# A helical minibinder against a Synergistales nucleoside phosphorylase

The target was a pyrimidine/purine nucleoside phosphorylase from Synergistales. Its site was a patch of β-strands and adjoining loops, where hydrophobic and charged side chains lay side by side.

Target sequence: MSEFINSVDVKVKVNIYCDGKVQSRTLRYPDGKTQTLGVYLPGEFEFHSDGPEKVVMTAGAVEVLFPGDKGWRLVETGGCYDVPANTVFKVRCSEISEYICDFL

Starting binder, 81 residues: SGDSLEEQQRRLKLLLRELEALNIKYFAAFGAARRRFKASGGQDEQARREIEEYRAKVLAVRRAMKEAAEELEEVERRLAA

This is the structural model for those sequences.
């Protein structure tokens, strides 16, 4: 991953979730596509997706739990997890972790 | 003779609860080791070894949970038959 992303708009208003324990910043590319760069503070969080997403971990590690899973799955830096549309899922982490989320 | 289906179900449910507790413990230890390693600028070799140890334990618990959950599903299917 390059240290810098170039030639993007950065949305001034930050996205805040889970009482501030999850935060992200929206980027808009010249072609109009968006993604978010985010951080998880230590904790356990529940999310509700609308459309499908792909999340890549860029620092730290999380565990994720999707409907029907029999246990949490570890996703470390460099790994990713896919989020189906219209899904309730959980993410937990024990250290500050960073991610990039692409909306599909 | 062997365990009844109800006894197998009970045992598998208890095992899954124990495995979840272990996963919580090992994932927390994994995170703590990663924080120590990072704070040392990558110089804490004990922390590096602990990262590998706890990663392996987290993955092993995940495999055990998957196996136990699959076995529990089969037992519950037979109980419903």
């Amino acid at each position: 991953m390059s240290e810098f992303i170039n030639s993007v708009d950065v949305k001034v208003k930050v996205n805040i979730y889970c009482d501030g324990k999850v935060q992200s910043r929206t980027l808009r590319y010249p072609d109009g596509k968006t993604q978010t760069l985010g951080v998880y503070l230590p904790g356990e969080f529940e999310f509700h997706s609308d459309g499908p997403e792909k999340v890549v971990m860029t620092a730290g590690a999380v565990e994720v739990l999707f409907p029907g899973d029999k246990g949490w799955r570890l996703v470390e830096t460099g790994g990713c997890y896919d989020v189906p549309a219209n899904t309730v899922f959980k993410v937990r982490c024990s250290e500050i972790s960073e991610y990039i989320c692409d909306f599909l | 003779s062997g365990d009844s289906l109800e006894e197998q179900q009970r045992r598998l449910k208890l095992l899954l609860r124990e495995l979840e507790a272990l996963n919580i413990k090992y994932f927390a230890a994994f995170g703590a080791a990663r924080r120590r390693f990072k704070a040392s600028g990558g110089q804490d070799e004990q922390a590096r070894r602990e990262i590998e140890e706890y990663r392996a334990k987290v993955l092993a618990v995940r495999r055990a949970m998957k196996e136990a959950a699959e076995e529990l599903e089969e037992v519950e299917r037979r109980l419903a038959a």

The binder presented two helices. The first crossed the target's strands at Val62, Glu63, Leu74 and Arg92 and reached the loop bearing Ser94 and Glu95. The second ran from the target's Glu76 to its loop at Lys70 and Gly71.

All structures and binding effects here were computed, not measured, and may be mistaken. Each variant was compared with the parent sequence, meaning the best design up to that point.

## The middle of the first helix

For F27S, the prediction was much weaker binding than the parent sequence. The binder's Phe27 had rested against the target's Val62, Glu63, Leu74, Arg92 and Cys93, with its backbone hydrogen-bonded to Ser94. The serine variant could not be placed reliably, probably because so small and polar a side chain could not cover that surface.

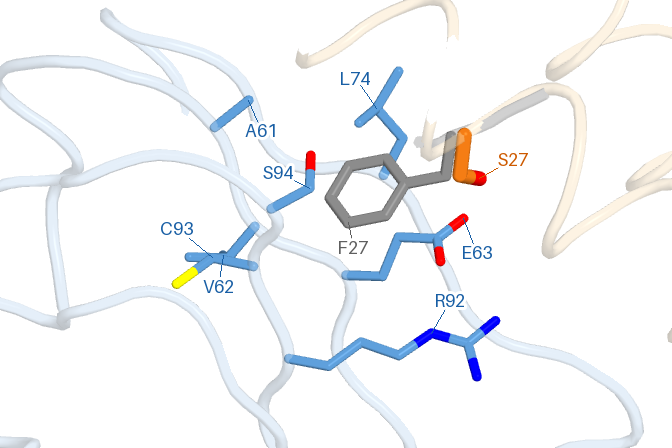
F27S laid onto the parent's pose near target Val62, Glu63, Leu74 and Arg92, with the old side chain gray, the new one orange and target residues blue. In every panel, a dashed line is a polar contact in that particular model; a bond that most other predictions lack is treated as absent in the text.

When introduced one helical turn along, F30M impaired predicted binding. The binder's Phe30 had lain against the target's Glu76, and with methionine no dependable complex emerged. A flexible chain may have been a poor substitute for a flat ring.

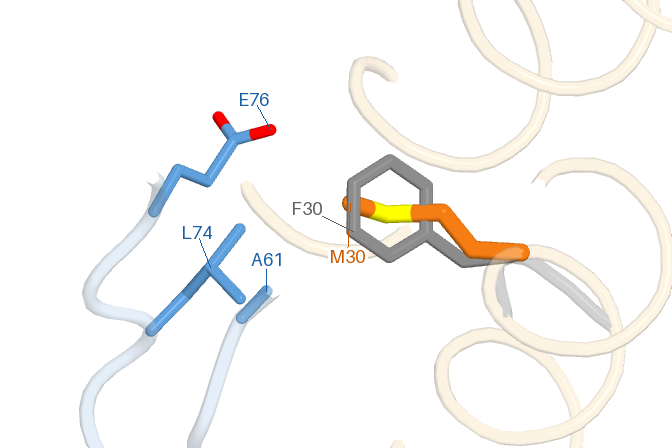
F30M beside target Ala61, Leu74 and Glu76.

With F27M, the computed verdict was a large impairment. The binder's placement again became uncertain, although methionine is sizeable and nonpolar. This suggested that the target's surface between Leu74 and Arg92 needed the shape of phenylalanine as well as its hydrophobicity.

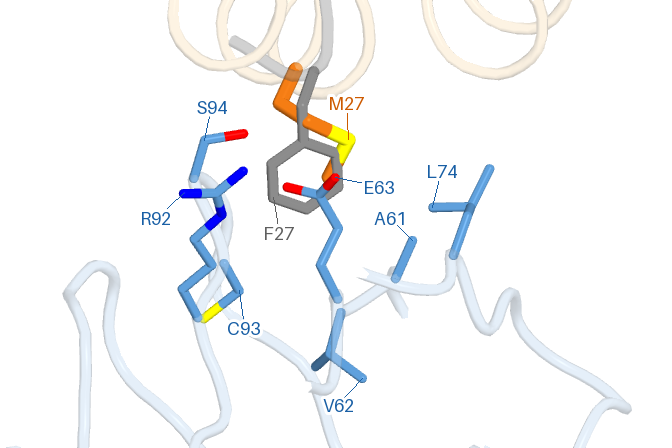
F27M among target Val62, Glu63, Leu74, Arg92 and Cys93.

G31A greatly weakened predicted affinity. The binder's Gly31 had only grazed the target's Ser94 and Glu95, and the alanine variant found no convincing fit. Alanine usually stabilizes a helix, but here the absence of a side chain probably let the helix approach the loop closely.

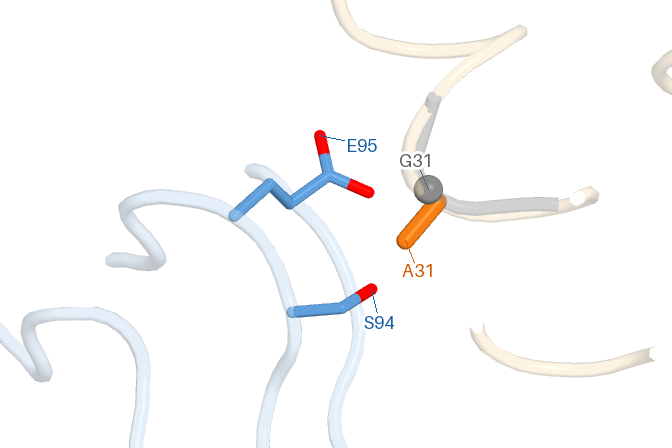
G31A laid onto the parent's pose, beside target Ser94 and Glu95.

## The flanks at target Arg92 and Lys70

Introducing I24L raised predicted binding greatly. Ile24, on the binder's first helix, had scarcely reached the target's Arg92, whereas leucine packed against it. Elsewhere, the binder's Arg62 gained hydrogen bonds to the target backbone at Gly71 and Trp72, while the binder's Glu20 lost its salt bridge to Arg92. Leucine branches farther from the backbone and favors helices, and either property may have helped. I24L was carried forward.

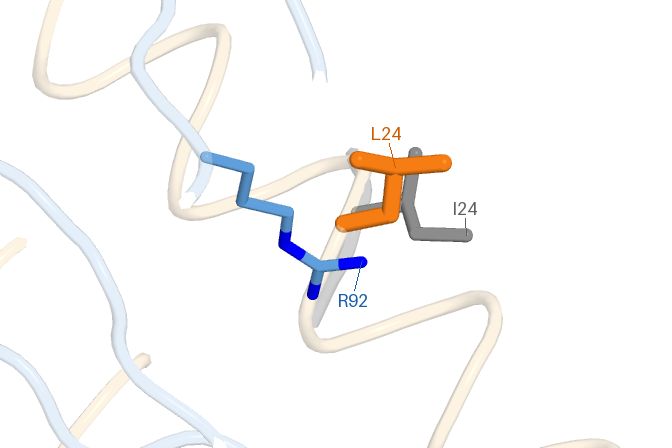
I24L beside target Arg92.

Relative to this new parent sequence, K66R was expected to bind less well. Lys66, on the binder's second helix, had made no lasting contact, while arginine lay against the target's Lys70. The binder regained the Phe27 backbone hydrogen bond to target Ser94, absent in this parent, but its Met65 lost contact with target Gly71. Bringing two positive charges together may have outweighed the gain.

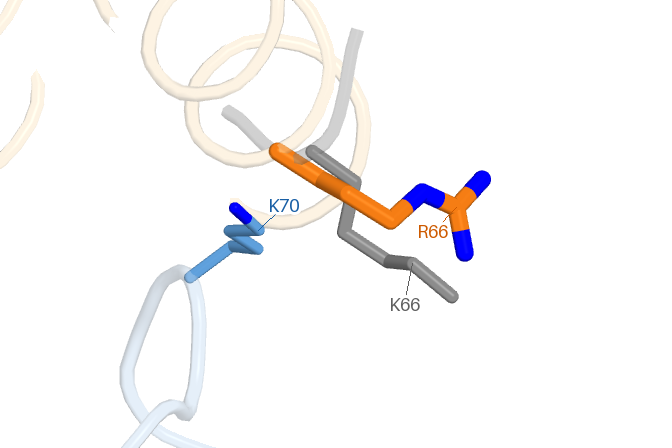
K66R beside target Lys70.

## The strand surface around target Leu74

The prediction for F30I was much weaker binding. In the parent sequence, the binder's Phe30 now covered both Leu74 and Glu76 of the target, but isoleucine gave no reliable arrangement. Together with F30M, this implied that an aliphatic chain could not replace the ring's broad face.

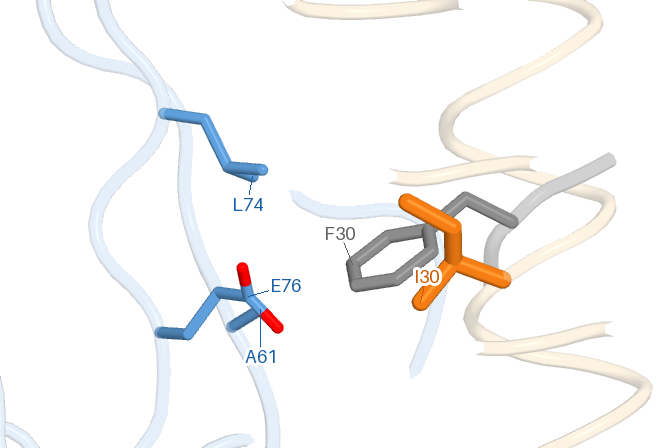
F30I near target Ala61, Leu74 and Glu76.

When placed in the binder, F27N severely impaired modelled binding. Phenylalanine had spanned the target's strands from Leu74 to Arg92, and the asparagine variant could not be positioned with confidence. An amide might in principle pair with the charged groups nearby, but it apparently replaced the ring no better than serine or methionine had.

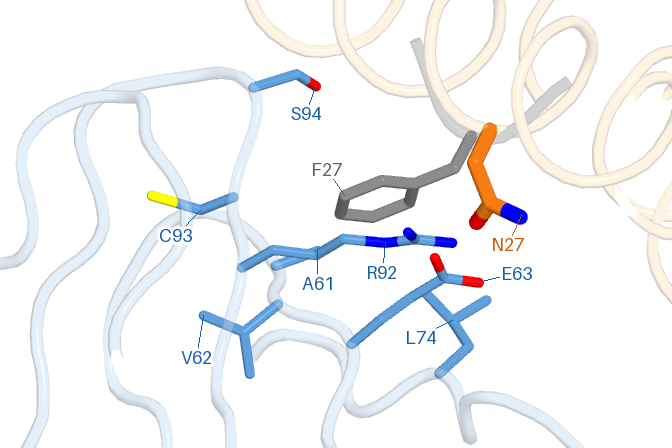
F27N laid onto the parent's pose, among target Val62, Glu63, Leu74 and Arg92.

For R62Q, the computed verdict was an improvement. Arg62, on the binder's second helix, had bonded to the target backbone at Gly71 and Trp72, but it also pressed against the like-charged Arg73. Glutamine hydrogen-bonded to the target's Glu63 and to the backbone of Trp72 and Leu74, while lying against Trp72 and Arg73. The binder's Leu59 also met target Leu74, although its Leu24 and Met65 lost their packing. The neutral amide, both a donor and an acceptor, probably relieved repulsion while satisfying exposed backbone groups. R62Q joined I24L in the parent sequence.

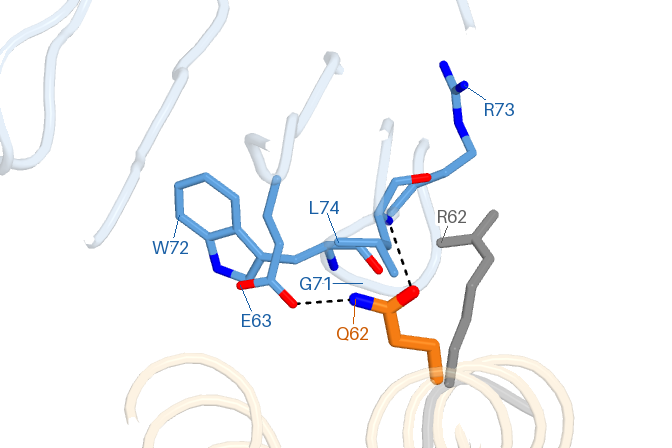
R62Q with target Glu63, Gly71, Trp72, Arg73 and Leu74.

## Farther along the first helix

F37L left predicted affinity about as it was. Neither phenylalanine nor leucine at binder position 37 made a persistent contact with the target, which probably explained the tolerance. The change was not kept.

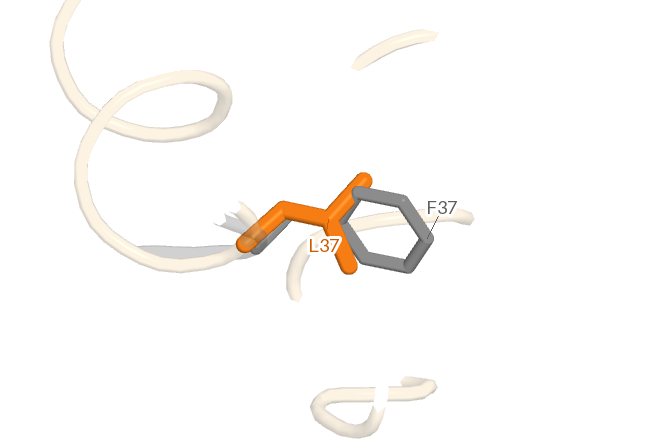
F37L, with no target residue near enough to be drawn.

## Around target Glu63 and Trp72

Introducing N23L lowered predicted binding sharply. Asn23, on the binder's first helix, had hydrogen-bonded to the target's Glu63, whereas leucine merely rested against Glu63 and Trp72. New contacts from the binder's Leu24, Phe27 and Arg34 did not compensate. The likely cost was covering a carboxylate while taking away its polar partner.

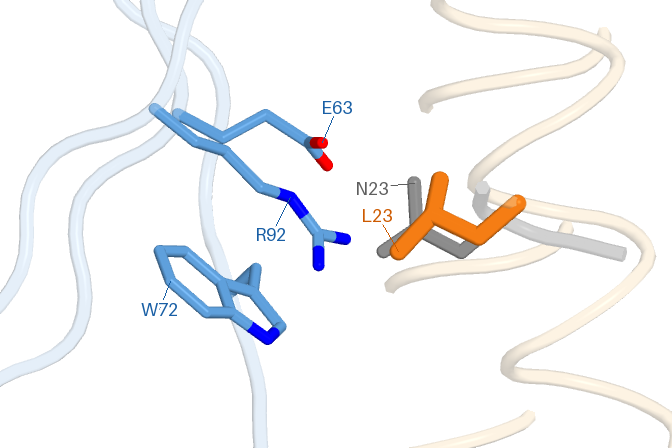
N23L with target Glu63, Trp72 and Arg92.

Compared with the parent sequence, Q62V was expected to bind far worse. Valine only brushed the target's Trp72 and made none of glutamine's hydrogen bonds. The binder's Arg34, Arg55 and Leu59 also lost packing against target Gly60, Glu76 and Leu74, respectively. Neutrality alone was therefore not enough at position 62, which seemed to need reach and a polar tip.

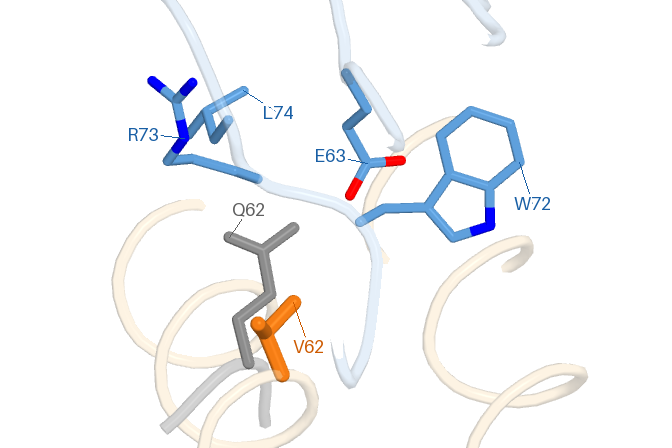
Q62V with target Glu63, Trp72, Arg73 and Leu74.

## The charged rim and its loops

The prediction for E20D was essentially unchanged binding. In this parent sequence, the binder's Glu20 again formed a salt bridge with the target's Arg92. The shorter aspartate gave that up and only skimmed target Trp72, while the binder's Leu24 returned to Arg92. The bridge itself thus appeared dispensable, but the change was not kept.

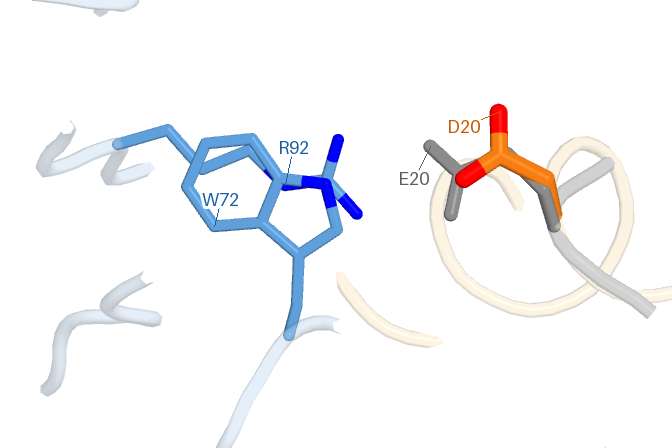
E20D near target Trp72 and Arg92.

When introduced into the first helix, R34E strongly impaired predicted binding. The binder's Arg34 had lain against the target's Gly60 and Glu95, forming a salt bridge with the latter. In the variant the binder sat differently, with glutamate hydrogen-bonded to the target's His48. Repulsion from Glu95 plausibly disfavored the original arrangement.

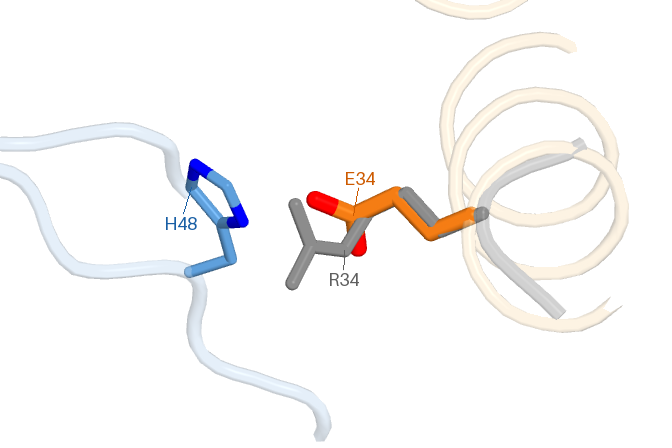
R34E near target His48, with the old binder laid onto the new pose.

With E20V, the computed verdict was a large impairment. The salt bridge to the target's Arg92 disappeared, valine found no stable partner, and the binder changed position. Since aspartate had been tolerated without the bridge, the loss of negative charge or polarity at this first-helix position was the likelier cause.

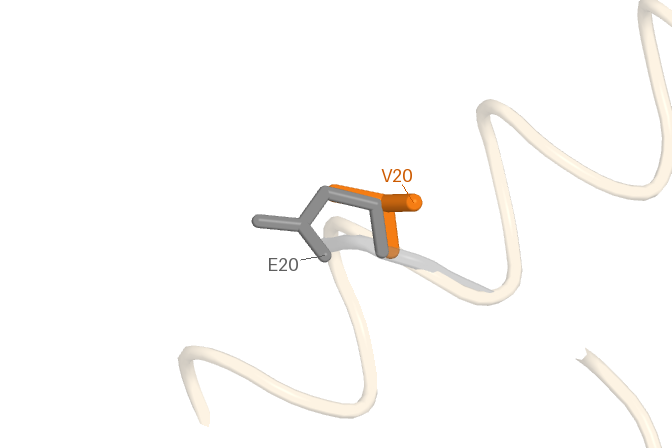
E20V with the old binder laid onto the new pose and no target residue near enough to be drawn.

M65F improved predicted affinity. Met65, on the binder's second helix, had been in only marginal contact with the target's Lys70 and Gly71, whereas phenylalanine packed against both. The binder's Leu24 and Phe27 also gained packing against target Arg92 and Ser94, respectively. A flat ring probably suited the exposed glycine backbone and the aliphatic stem of the lysine. M65F was carried forward.

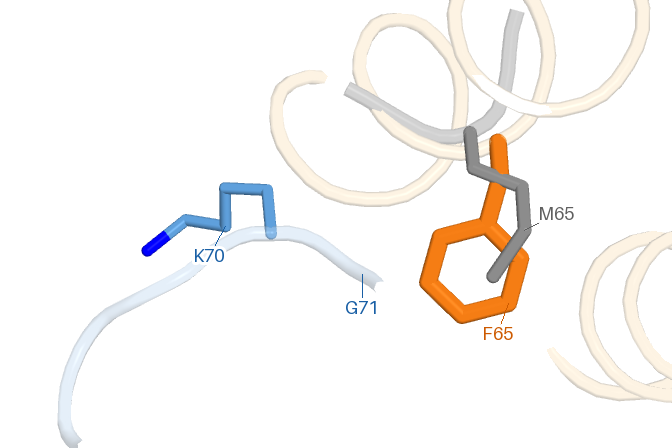
M65F beside target Lys70 and Gly71.

Introducing R34I greatly lowered modelled binding. Arginine's contacts with the target's Gly60 and Glu95 were lost, and isoleucine lay against target His48 in a rearranged complex. Because a neutral replacement had now displaced the binder as an acidic one had, the missing attraction to Glu95 seemed a better common explanation than repulsion alone.

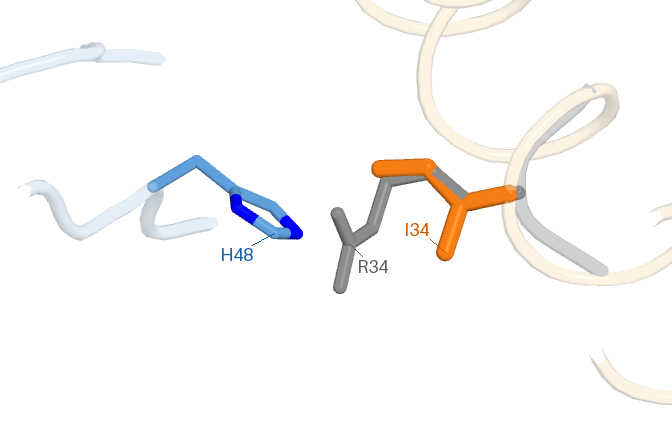
R34I near target His48, with the old binder laid onto the new pose.

## The interface as a whole

The best design was I24L/R62Q/M65F. It was predicted to bind far better than the starting binder, and its interface was modelled with confidence.

Final sequence: SGDSLEEQQRRLKLLLRELEALNLKYFAAFGAARRRFKASGGQDEQARREIEEYRAKVLAVQRAFKEAAEELEEVERRLAA

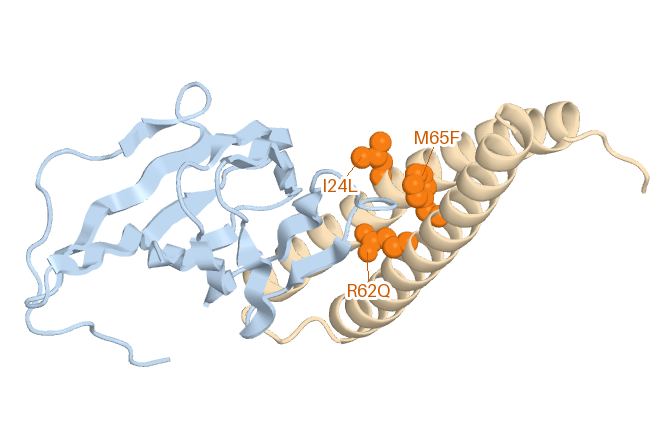
The final complex, with the target pale blue, the binder pale orange and the side chains changed by I24L/R62Q/M65F as orange spheres.

On the binder's first helix, the predictions favored phenylalanines at positions 27 and 30 over the target's strands, glycine at 31 beside the Ser94 loop, and leucine at 24 against Arg92. Around these they favored matched polar groups: asparagine at 23 for target Glu63, arginine at 34 for target Glu95, and either acidic residue at 20. On the second helix they favored glutamine at 62, bonded to the target's Glu63 and backbone, and phenylalanine at 65 against its Lys70 loop. The binder's Arg55 and Glu73 formed salt bridges with target Glu76 and Lys70, but were never varied.

The predictions disfavored nonaromatic replacements at binder positions 27 and 30, even a methyl group at 31, hydrophobic substitutes at 20, 23, 34 and 62, and charge reversal at 34. They also argued against arginine at 62 or 66, where it lay beside the target's own positive charges.